Researcher: The target is prefoldin subunit 3 from Parachela: MNVGLAMLPSIDAEVEELVKICGPQGIRKSNPLNKEEMVEKIVTVNALNSVASAQETVALAWKDIEANVQMKRARIRSLLYHWEAVLRTVQELRKNSESERTVRYVIGHQMQARASVTPDGRVVLDIGANIYVDFSYDEAEERLRGALEMGEKSALKLLSCYEECKRNIVTSDINISQLHNYSVEMRATLMKTAS

The starting nanobody, numbered sequentially along the chain, is: QVQLVESGGGLVQAGGSLRLSCAASGRNLALFDMAWFRQAPGKEREFVAAVDWDGDTDYADSVKGRFTISRDNAKNTVFLQMNSLKPEDTAVYYCAANFFIRGLGRGREPRYWGQGTQVTVSS

Folding the sequences together gives this model.
Amino acid sequence: MNVGLAMLPSIDAEVEELVKICGPQGIRKSNPLNKEEMVEKIVTVNALNSVASAQETVALAWKDIEANVQMKRARIRSLLYHWEAVLRTVQELRKNSESERTVRYVIGHQMQARASVTPDGRVVLDIGANIYVDFSYDEAEERLRGALEMGEKSALKLLSCYEECKRNIVTSDINISQLHNYSVEMRATLMKTAS
Amino acid sequence: QVQLVESGGGLVQAGGSLRLSCAASGRNLALFDMAWFRQAPGKEREFVAAVDWDGDTDYADSVKGRFTISRDNAKNTVFLQMNSLKPEDTAVYYCAANFFIRGLGRGREPRYWGQGTQVTVSS
Repeated sequence: MNVGLAMLPSIDAEVEELVKICGPQGIRKSNPLNKEEMVEKIVTVNALNSVASAQETVALAWKDIEANVQMKRARIRSLLYHWEAVLRTVQELRKNSESERTVRYVIGHQMQARASVTPDGRVVLDIGANIYVDFSYDEAEERLRGALEMGEKSALKLLSCYEECKRNIVTSDINISQLHNYSVEMRATLMKTAS
Repeated sequence: QVQLVESGGGLVQAGGSLRLSCAASGRNLALFDMAWFRQAPGKEREFVAAVDWDGDTDYADSVKGRFTISRDNAKNTVFLQMNSLKPEDTAVYYCAANFFIRGLGRGREPRYWGQGTQVTVSS
């Protein structure tokens, strides 16, 4: 019952890569600037522009990662939805003790699951890539539950990554706003001196 | 069945406010689209509000601007803040959940339901 399970190792690898990127040893984090530190360390227009440019660069990097994370969250959610639907269908087929029956289901992107009940109580599932595998009801149910468990773990990891992306983007936007306000103050001071 | 438990219902005067809570056990609600439905006596169950997995919200026209749906993933809880309540809001309110129920109450039936909480708004 490897329904979409051939994709799980690839999905796990992609998710683990994003977890590393979003983790402490990954992409540069945005830390809040405070007014006292900013005024003490940023004393020229050139220094201010350099810090602002760095903040914009960090924000753009996190936005790119956020887009990737959101795309993978959408994909895993679609898989979880369809795996749960197939599991429910397998459970219903088990309850119906017919000799043989073919049922069509939609799995993901216009894919269809064909399930047949045989005299020995087995189910044939299309696991993707046009591979059809014969399972007992117990085997099918066990593998689908395993896929759901692994997929839910991946979805929760992606959610954590998404929250980290938002935190860093918001922090960068706040820092940029504070630098803008400081720039106005600095310019006002320079205009007074020059006049 | 997945355990969704509503609370916060009760009797309130028109113009008043109530906050409903829906706590989940056994599953992480961060993975679900969440919704509130209601059923008044003698009427069909109707959609009230939804919040999807991205945090995007949707409301029935009859409650827009008065009701706010929100979620607290740390507490595994969904809320419905109901302000400016009217007697026609009187109903049993149900919490509902599903992985893919975008457009809730518009052709997709939630898989998981709570037992409901009574809200009564007096004139």

Modeller: All structures and outcomes here come from computational prediction, with no binding measured.

Researcher: The first variant changes the nanobody's Asp33 to Trp, Asp54 to Asn and Tyr112 to Val. On the target, the aspartates form salt bridges with Arg77 and Arg73 respectively, and the tyrosine hydrogen-bonds to Glu84. What happens?

Modeller: It is predicted to bind more weakly, and no reliable pose emerges. Giving up two salt bridges and a hydrogen bond may be too costly, but no single replacement can be blamed.

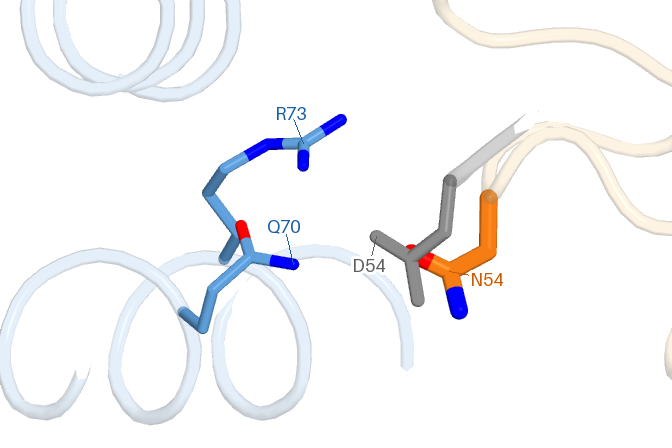
Asp54 to Asn near Gln70 and Arg73, with the old side chain gray, the new one orange and target residues blue. Dashes in these pictures mark polar contacts in a single prediction; only those that persist from model to model count as bonds in the text.

Researcher: What about Asn28 to Thr, Trp53 to Tyr and Phe100 to Leu? Asn28 lies against the target's Leu156, Trp53 against Arg73 and Arg77, and Phe100 against Tyr81.

Modeller: This variant scores below the start, and its placement is uncertain. Three packing surfaces change together, so the cause stays open.

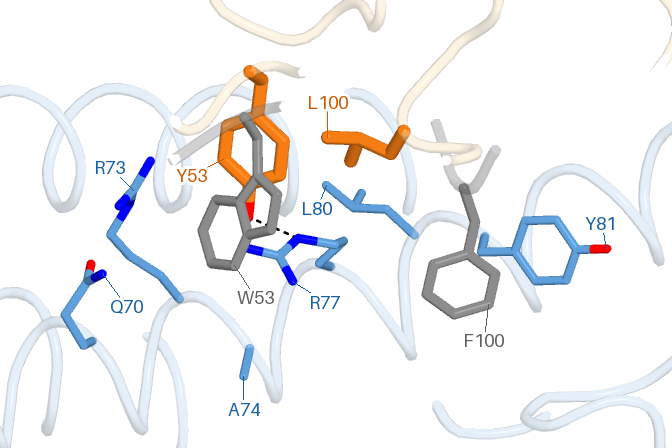
Trp53 to Tyr and Phe100 to Leu, with the target's Arg73, Arg77 and Tyr81.

Researcher: And Phe100 to Gly alone, removing the CDR3 ring that meets the target's Tyr81?

Modeller: The modelled interaction gets stronger, and this becomes the parent sequence. Gly100 only grazes the target's Arg77, so new contacts at this position hardly explain the gain. Less bulk or a freer backbone may let the loop settle better.

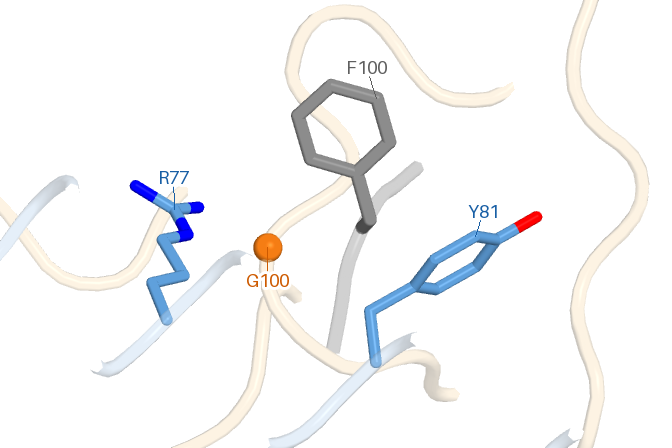
Phe100 to Gly, with the target's Arg77 and Tyr81.

Researcher: In CDR1, Leu31 rests on the target's Glu152, Ala155 and Leu156. How does Leu31 to Met fare?

Modeller: It is a poorer predicted binder than the parent sequence, with no dependable pose to explain why. Branched leucine may fit that patch better than flexible methionine in this setting.

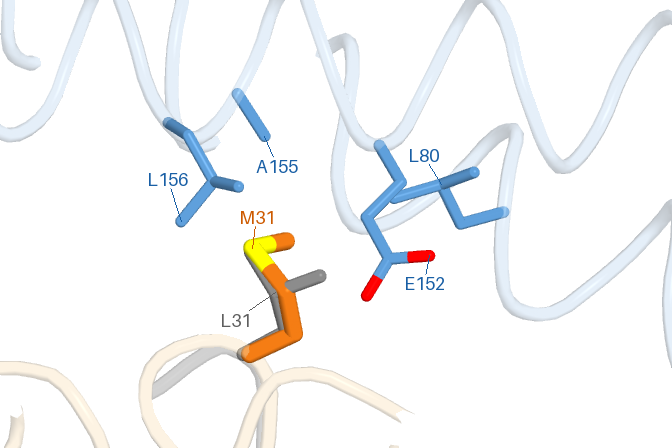
Leu31 to Met, with the target's Glu152, Ala155 and Leu156.

Researcher: Take Arg27 to Val, Gly100 to Ser and Arg111 to Asp. Arg27 pairs with the target's Glu84 and Glu152, and Gly100 brushes Arg77. Arg111 packs against Tyr81 and forms a salt bridge with Glu84, close to the like-charged Arg88.

Modeller: The combination is predicted to be very harmful, leaving no trustworthy pose. Both arginines' salt bridges are removed and an acid is introduced where Glu84 was close, which plausibly spoils the charge match.

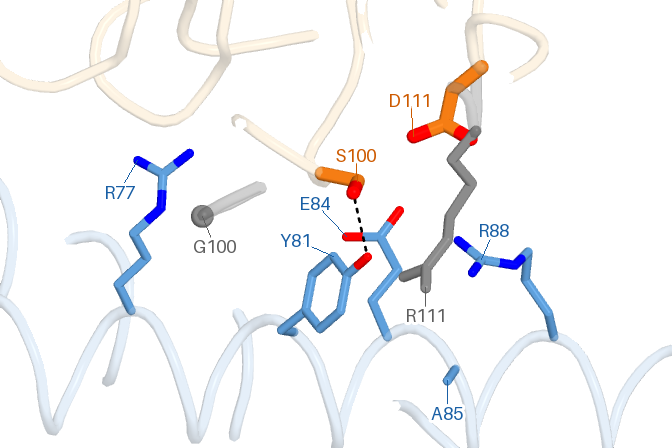
Arg111 to Asp and Gly100 to Ser, with the target's Arg77, Tyr81, Glu84 and Arg88.

Researcher: Suppose we combine Leu31 to Met, Asp54 to Asn and Arg111 to Trp. That alters the packing around the target's Leu156, the salt bridge to Arg73, and the contacts with Tyr81 and Glu84.

Modeller: This variant is predicted to bind much more tightly and becomes the parent sequence. Met31 now lies against the target's Arg73, Arg77, Leu80 and Ala155, with a backbone hydrogen bond to Arg77. Asn54 hydrogen-bonds to Gln70 and Arg73, while Trp111 covers Tyr81, Glu84, Ala85 and Arg88. Trp53 adds a backbone hydrogen bond to Arg73 and contact with Ala74, and the nanobody's framework Asn73 reaches the target's Leu159.

Tryptophan may help by offering a broad surface without repelling Arg88, though the credit belongs to the set. Met31 scores below leucine when introduced alone, so its value seems to depend on its companions.

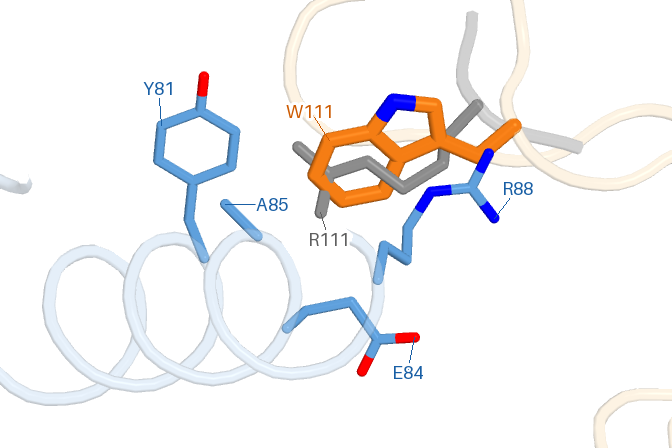
Arg111 to Trp, with the target's Tyr81, Glu84, Ala85 and Arg88.

Researcher: Phe99 in CDR3 sits against the target's Arg77, Leu80 and Tyr81. What does Phe99 to Ile do?

Modeller: The modelled interaction gets weaker. Isoleucine touches the same three residues, so the contacts alone give no explanation. A flat aromatic ring may simply fit them more closely.

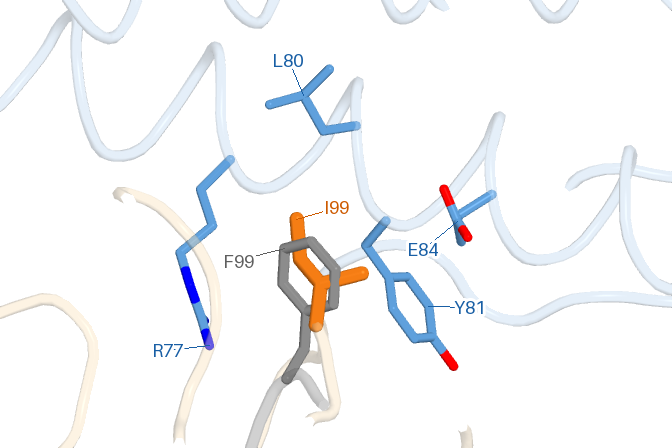
Phe99 to Ile, with the target's Arg77, Leu80 and Tyr81.

Researcher: How about Asn54 to Trp, at the CDR2 position that hydrogen-bonds to the target's Gln70 and Arg73?

Modeller: It scores far below the parent sequence. Trp54 rests on Arg73 and Ala74 without those hydrogen bonds. The nanobody's Met31 also leaves Arg73, Arg77 and Leu80 for Glu152 and Leu156, suggesting that the bulky ring disturbs how the neighbouring loop sits.

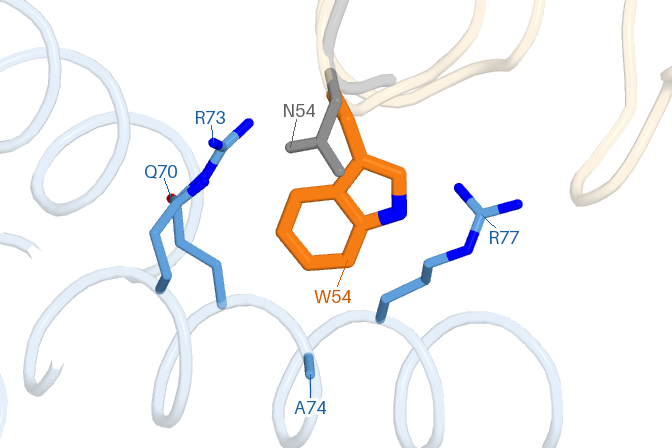
Asn54 to Trp, with the target's Gln70, Arg73 and Ala74.

Researcher: And Arg27 to Ala, where the arginine bridges the target's Glu84 and Glu152?

Modeller: Predicted binding is much weaker. Ala27 hardly reaches Glu152, and although Asn28 gains packing and a backbone hydrogen bond there, Met31 slips from the target's Arg73 and Arg77 toward Leu156. The framework contact with Leu159 goes too. The long, positive side chain probably anchors CDR1 between the two acids.

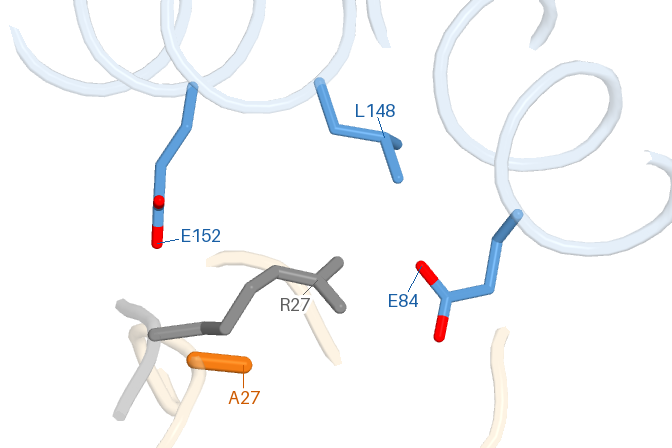
Arg27 to Ala, with the target's Glu84 and Glu152.

Researcher: Its neighbour Asn28 touches the target's Leu156. What follows from Asn28 to Leu?

Modeller: That replacement is predicted to be harmful. Leu28 still meets Leu156, while Met31 loses the target's Arg73. Matching one hydrophobic side chain with another adds no new partner here and may nudge the loop out of place.

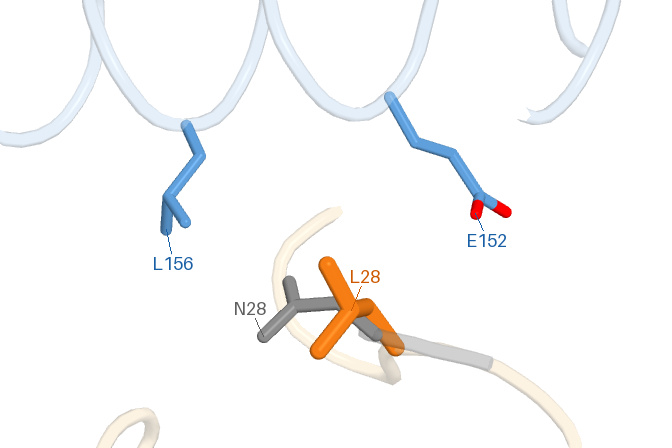
Asn28 to Leu, with the target's Glu152 and Leu156.

Researcher: Asp33 forms a salt bridge with the target's Arg77. What about Asp33 to Asn?

Modeller: The result is a much poorer predicted binder. Asn33 keeps a hydrogen bond to Arg77, Gly100 gains one through the backbone, and Tyr112 reaches Arg88. However, Met31 loses Arg73 and Leu80, and Trp53 loses its backbone bond to Arg73. Since asparagine is nearly the same shape as aspartate, the negative charge is probably what matters.

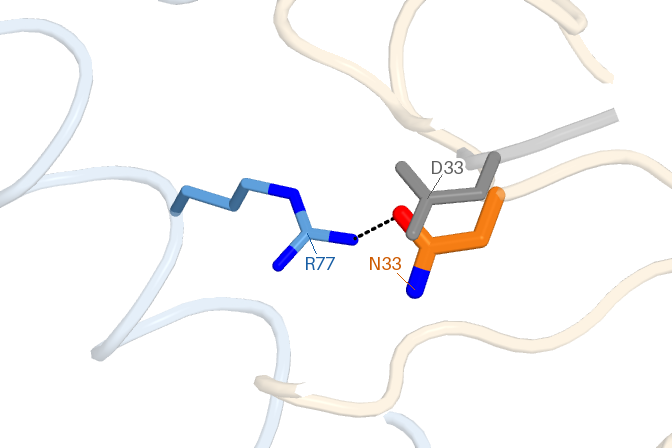
Asp33 to Asn, with the target's Arg77.

Researcher: Consider Arg27 to Phe, Phe99 to Glu and Arg108 to Gln. Arg27 pairs with the target's two glutamates, Phe99 lies on Arg77, Leu80 and Tyr81, and Arg108 both packs against and hydrogen-bonds to Tyr81.

Modeller: The modelled interaction gets far weaker, and the pose is unresolved. Losing the Arg27 salt bridges and placing a charge beside Leu80 could both contribute, but their effects cannot be separated.

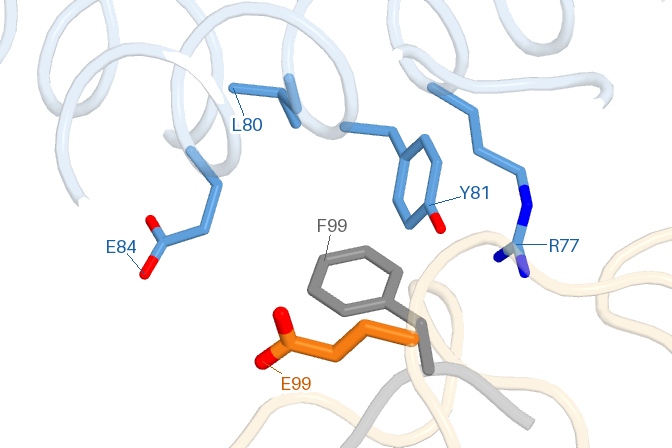
Phe99 to Glu, with the target's Arg77, Leu80, Tyr81 and Glu84.

Researcher: What of Asp33 to Glu, Trp53 to Met and Tyr112 to Val? Asp33 pairs with the target's Arg77, Trp53 spans Arg73, Ala74 and Arg77, and Tyr112 hydrogen-bonds to Glu84.

Modeller: Together they score far below the parent sequence, with no convincing placement. Glutamate preserves the charge, so its extra length, the loss of two aromatic side chains, or both may be responsible.

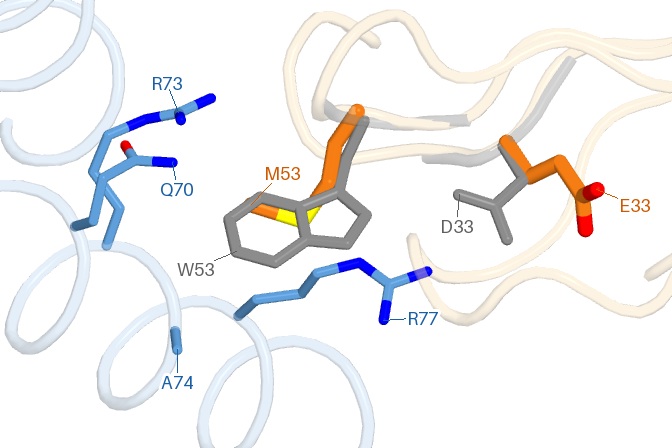
Trp53 to Met and Asp33 to Glu, laid onto the parent sequence's pose, with the target's Arg73, Ala74 and Arg77.

Researcher: And Arg108 to Ile alone, at the CDR3 residue that hydrogen-bonds to the target's Tyr81?

Modeller: It is predicted to bind more weakly. Ile108 makes no lasting contact with the target, probably because it lacks arginine's reach and has no side-chain hydrogen-bond donor.

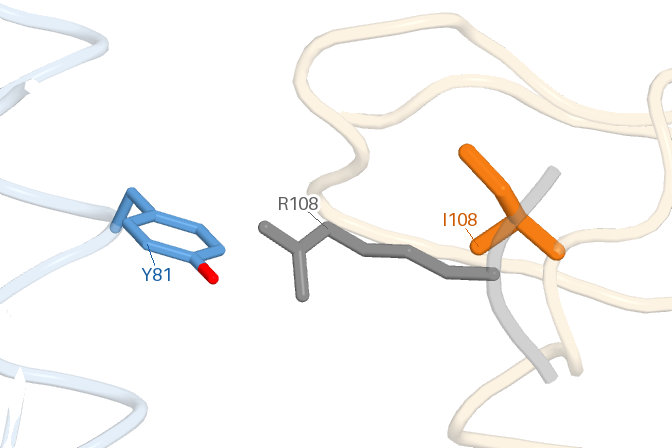
Arg108 to Ile, with the target's Tyr81.

Researcher: How do Met31 to Leu, Trp53 to Tyr and Asn54 to Asp compare? Met31 touches the target's Arg73, Arg77, Leu80 and Ala155, Trp53 covers Arg73, Ala74 and Arg77, and Asn54 bonds to Gln70 and Arg73.

Modeller: They score below the parent sequence. Leu31 returns to Glu152, Ala155 and Leu156. Tyr53 keeps Arg73 and Arg77 but loses Ala74 and the backbone bond, while Asp54 trades its hydrogen bonds for a salt bridge with Arg73. The framework also leaves Leu159. One restored salt bridge apparently cannot make up for the wider network.

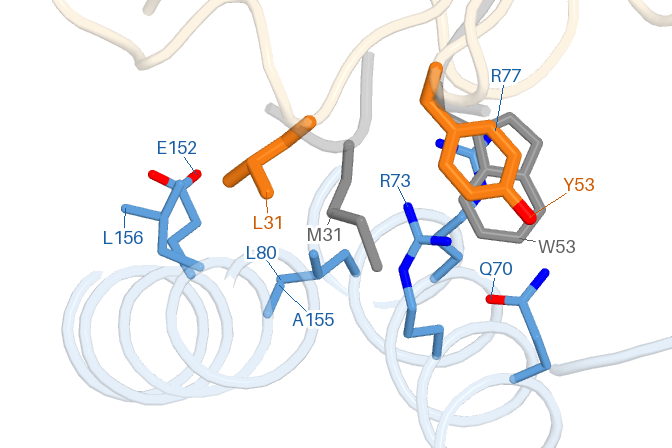
Met31 to Leu and Trp53 to Tyr, with the target's Arg73, Arg77, Leu80 and Leu156.

Researcher: Which design comes out best overall?

Modeller: The one carrying Leu31 to Met, Asp54 to Asn, Phe100 to Gly and Arg111 to Trp. It scores far above the start, with a moderately confident predicted interface. Its sequence is: QVQLVESGGGLVQAGGSLRLSCAASGRNLAMFDMAWFRQAPGKEREFVAAVDWNGDTDYADSVKGRFTISRDNAKNTVFLQMNSLKPEDTAVYYCAANFGIRGLGRGREPWYWGQGTQVTVSS

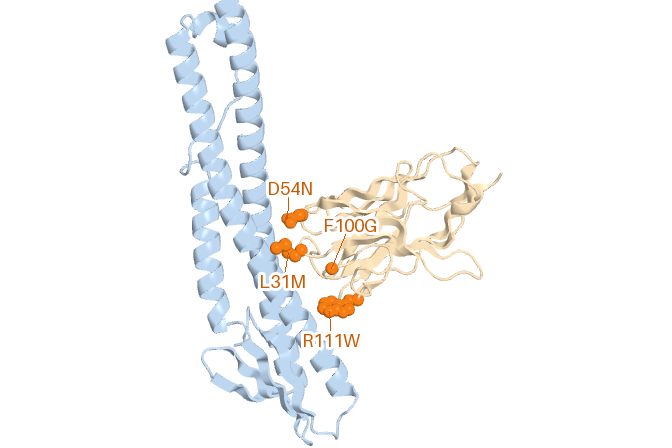
The whole final complex, with the target pale blue, the binder pale orange and side chains that differ from the start as orange spheres.

Researcher: What does this target want from a binder?

Modeller: The predictions favor matched charges on its helical surface: the nanobody's Arg27 between the target's Glu84 and Glu152, and Asp33 against Arg77. Around the target's Tyr81, they favor aromatic Phe99 and long, hydrogen-bonding Arg108, with glycine preferred to phenylalanine at nanobody position 100.

Met31, Asn54 and Trp111 are favored as a set, providing flexible packing near the target's Leu80, hydrogen bonds to Gln70 and Arg73, and a broad ring beside Arg88. The nanobody's Trp53 and Tyr112 look worth keeping, although neither is changed in isolation.

The predictions argue against neutralizing nanobody positions 27 or 33, putting a bulky ring at 54, or swapping in branched hydrophobic side chains at 28, 99 or 108.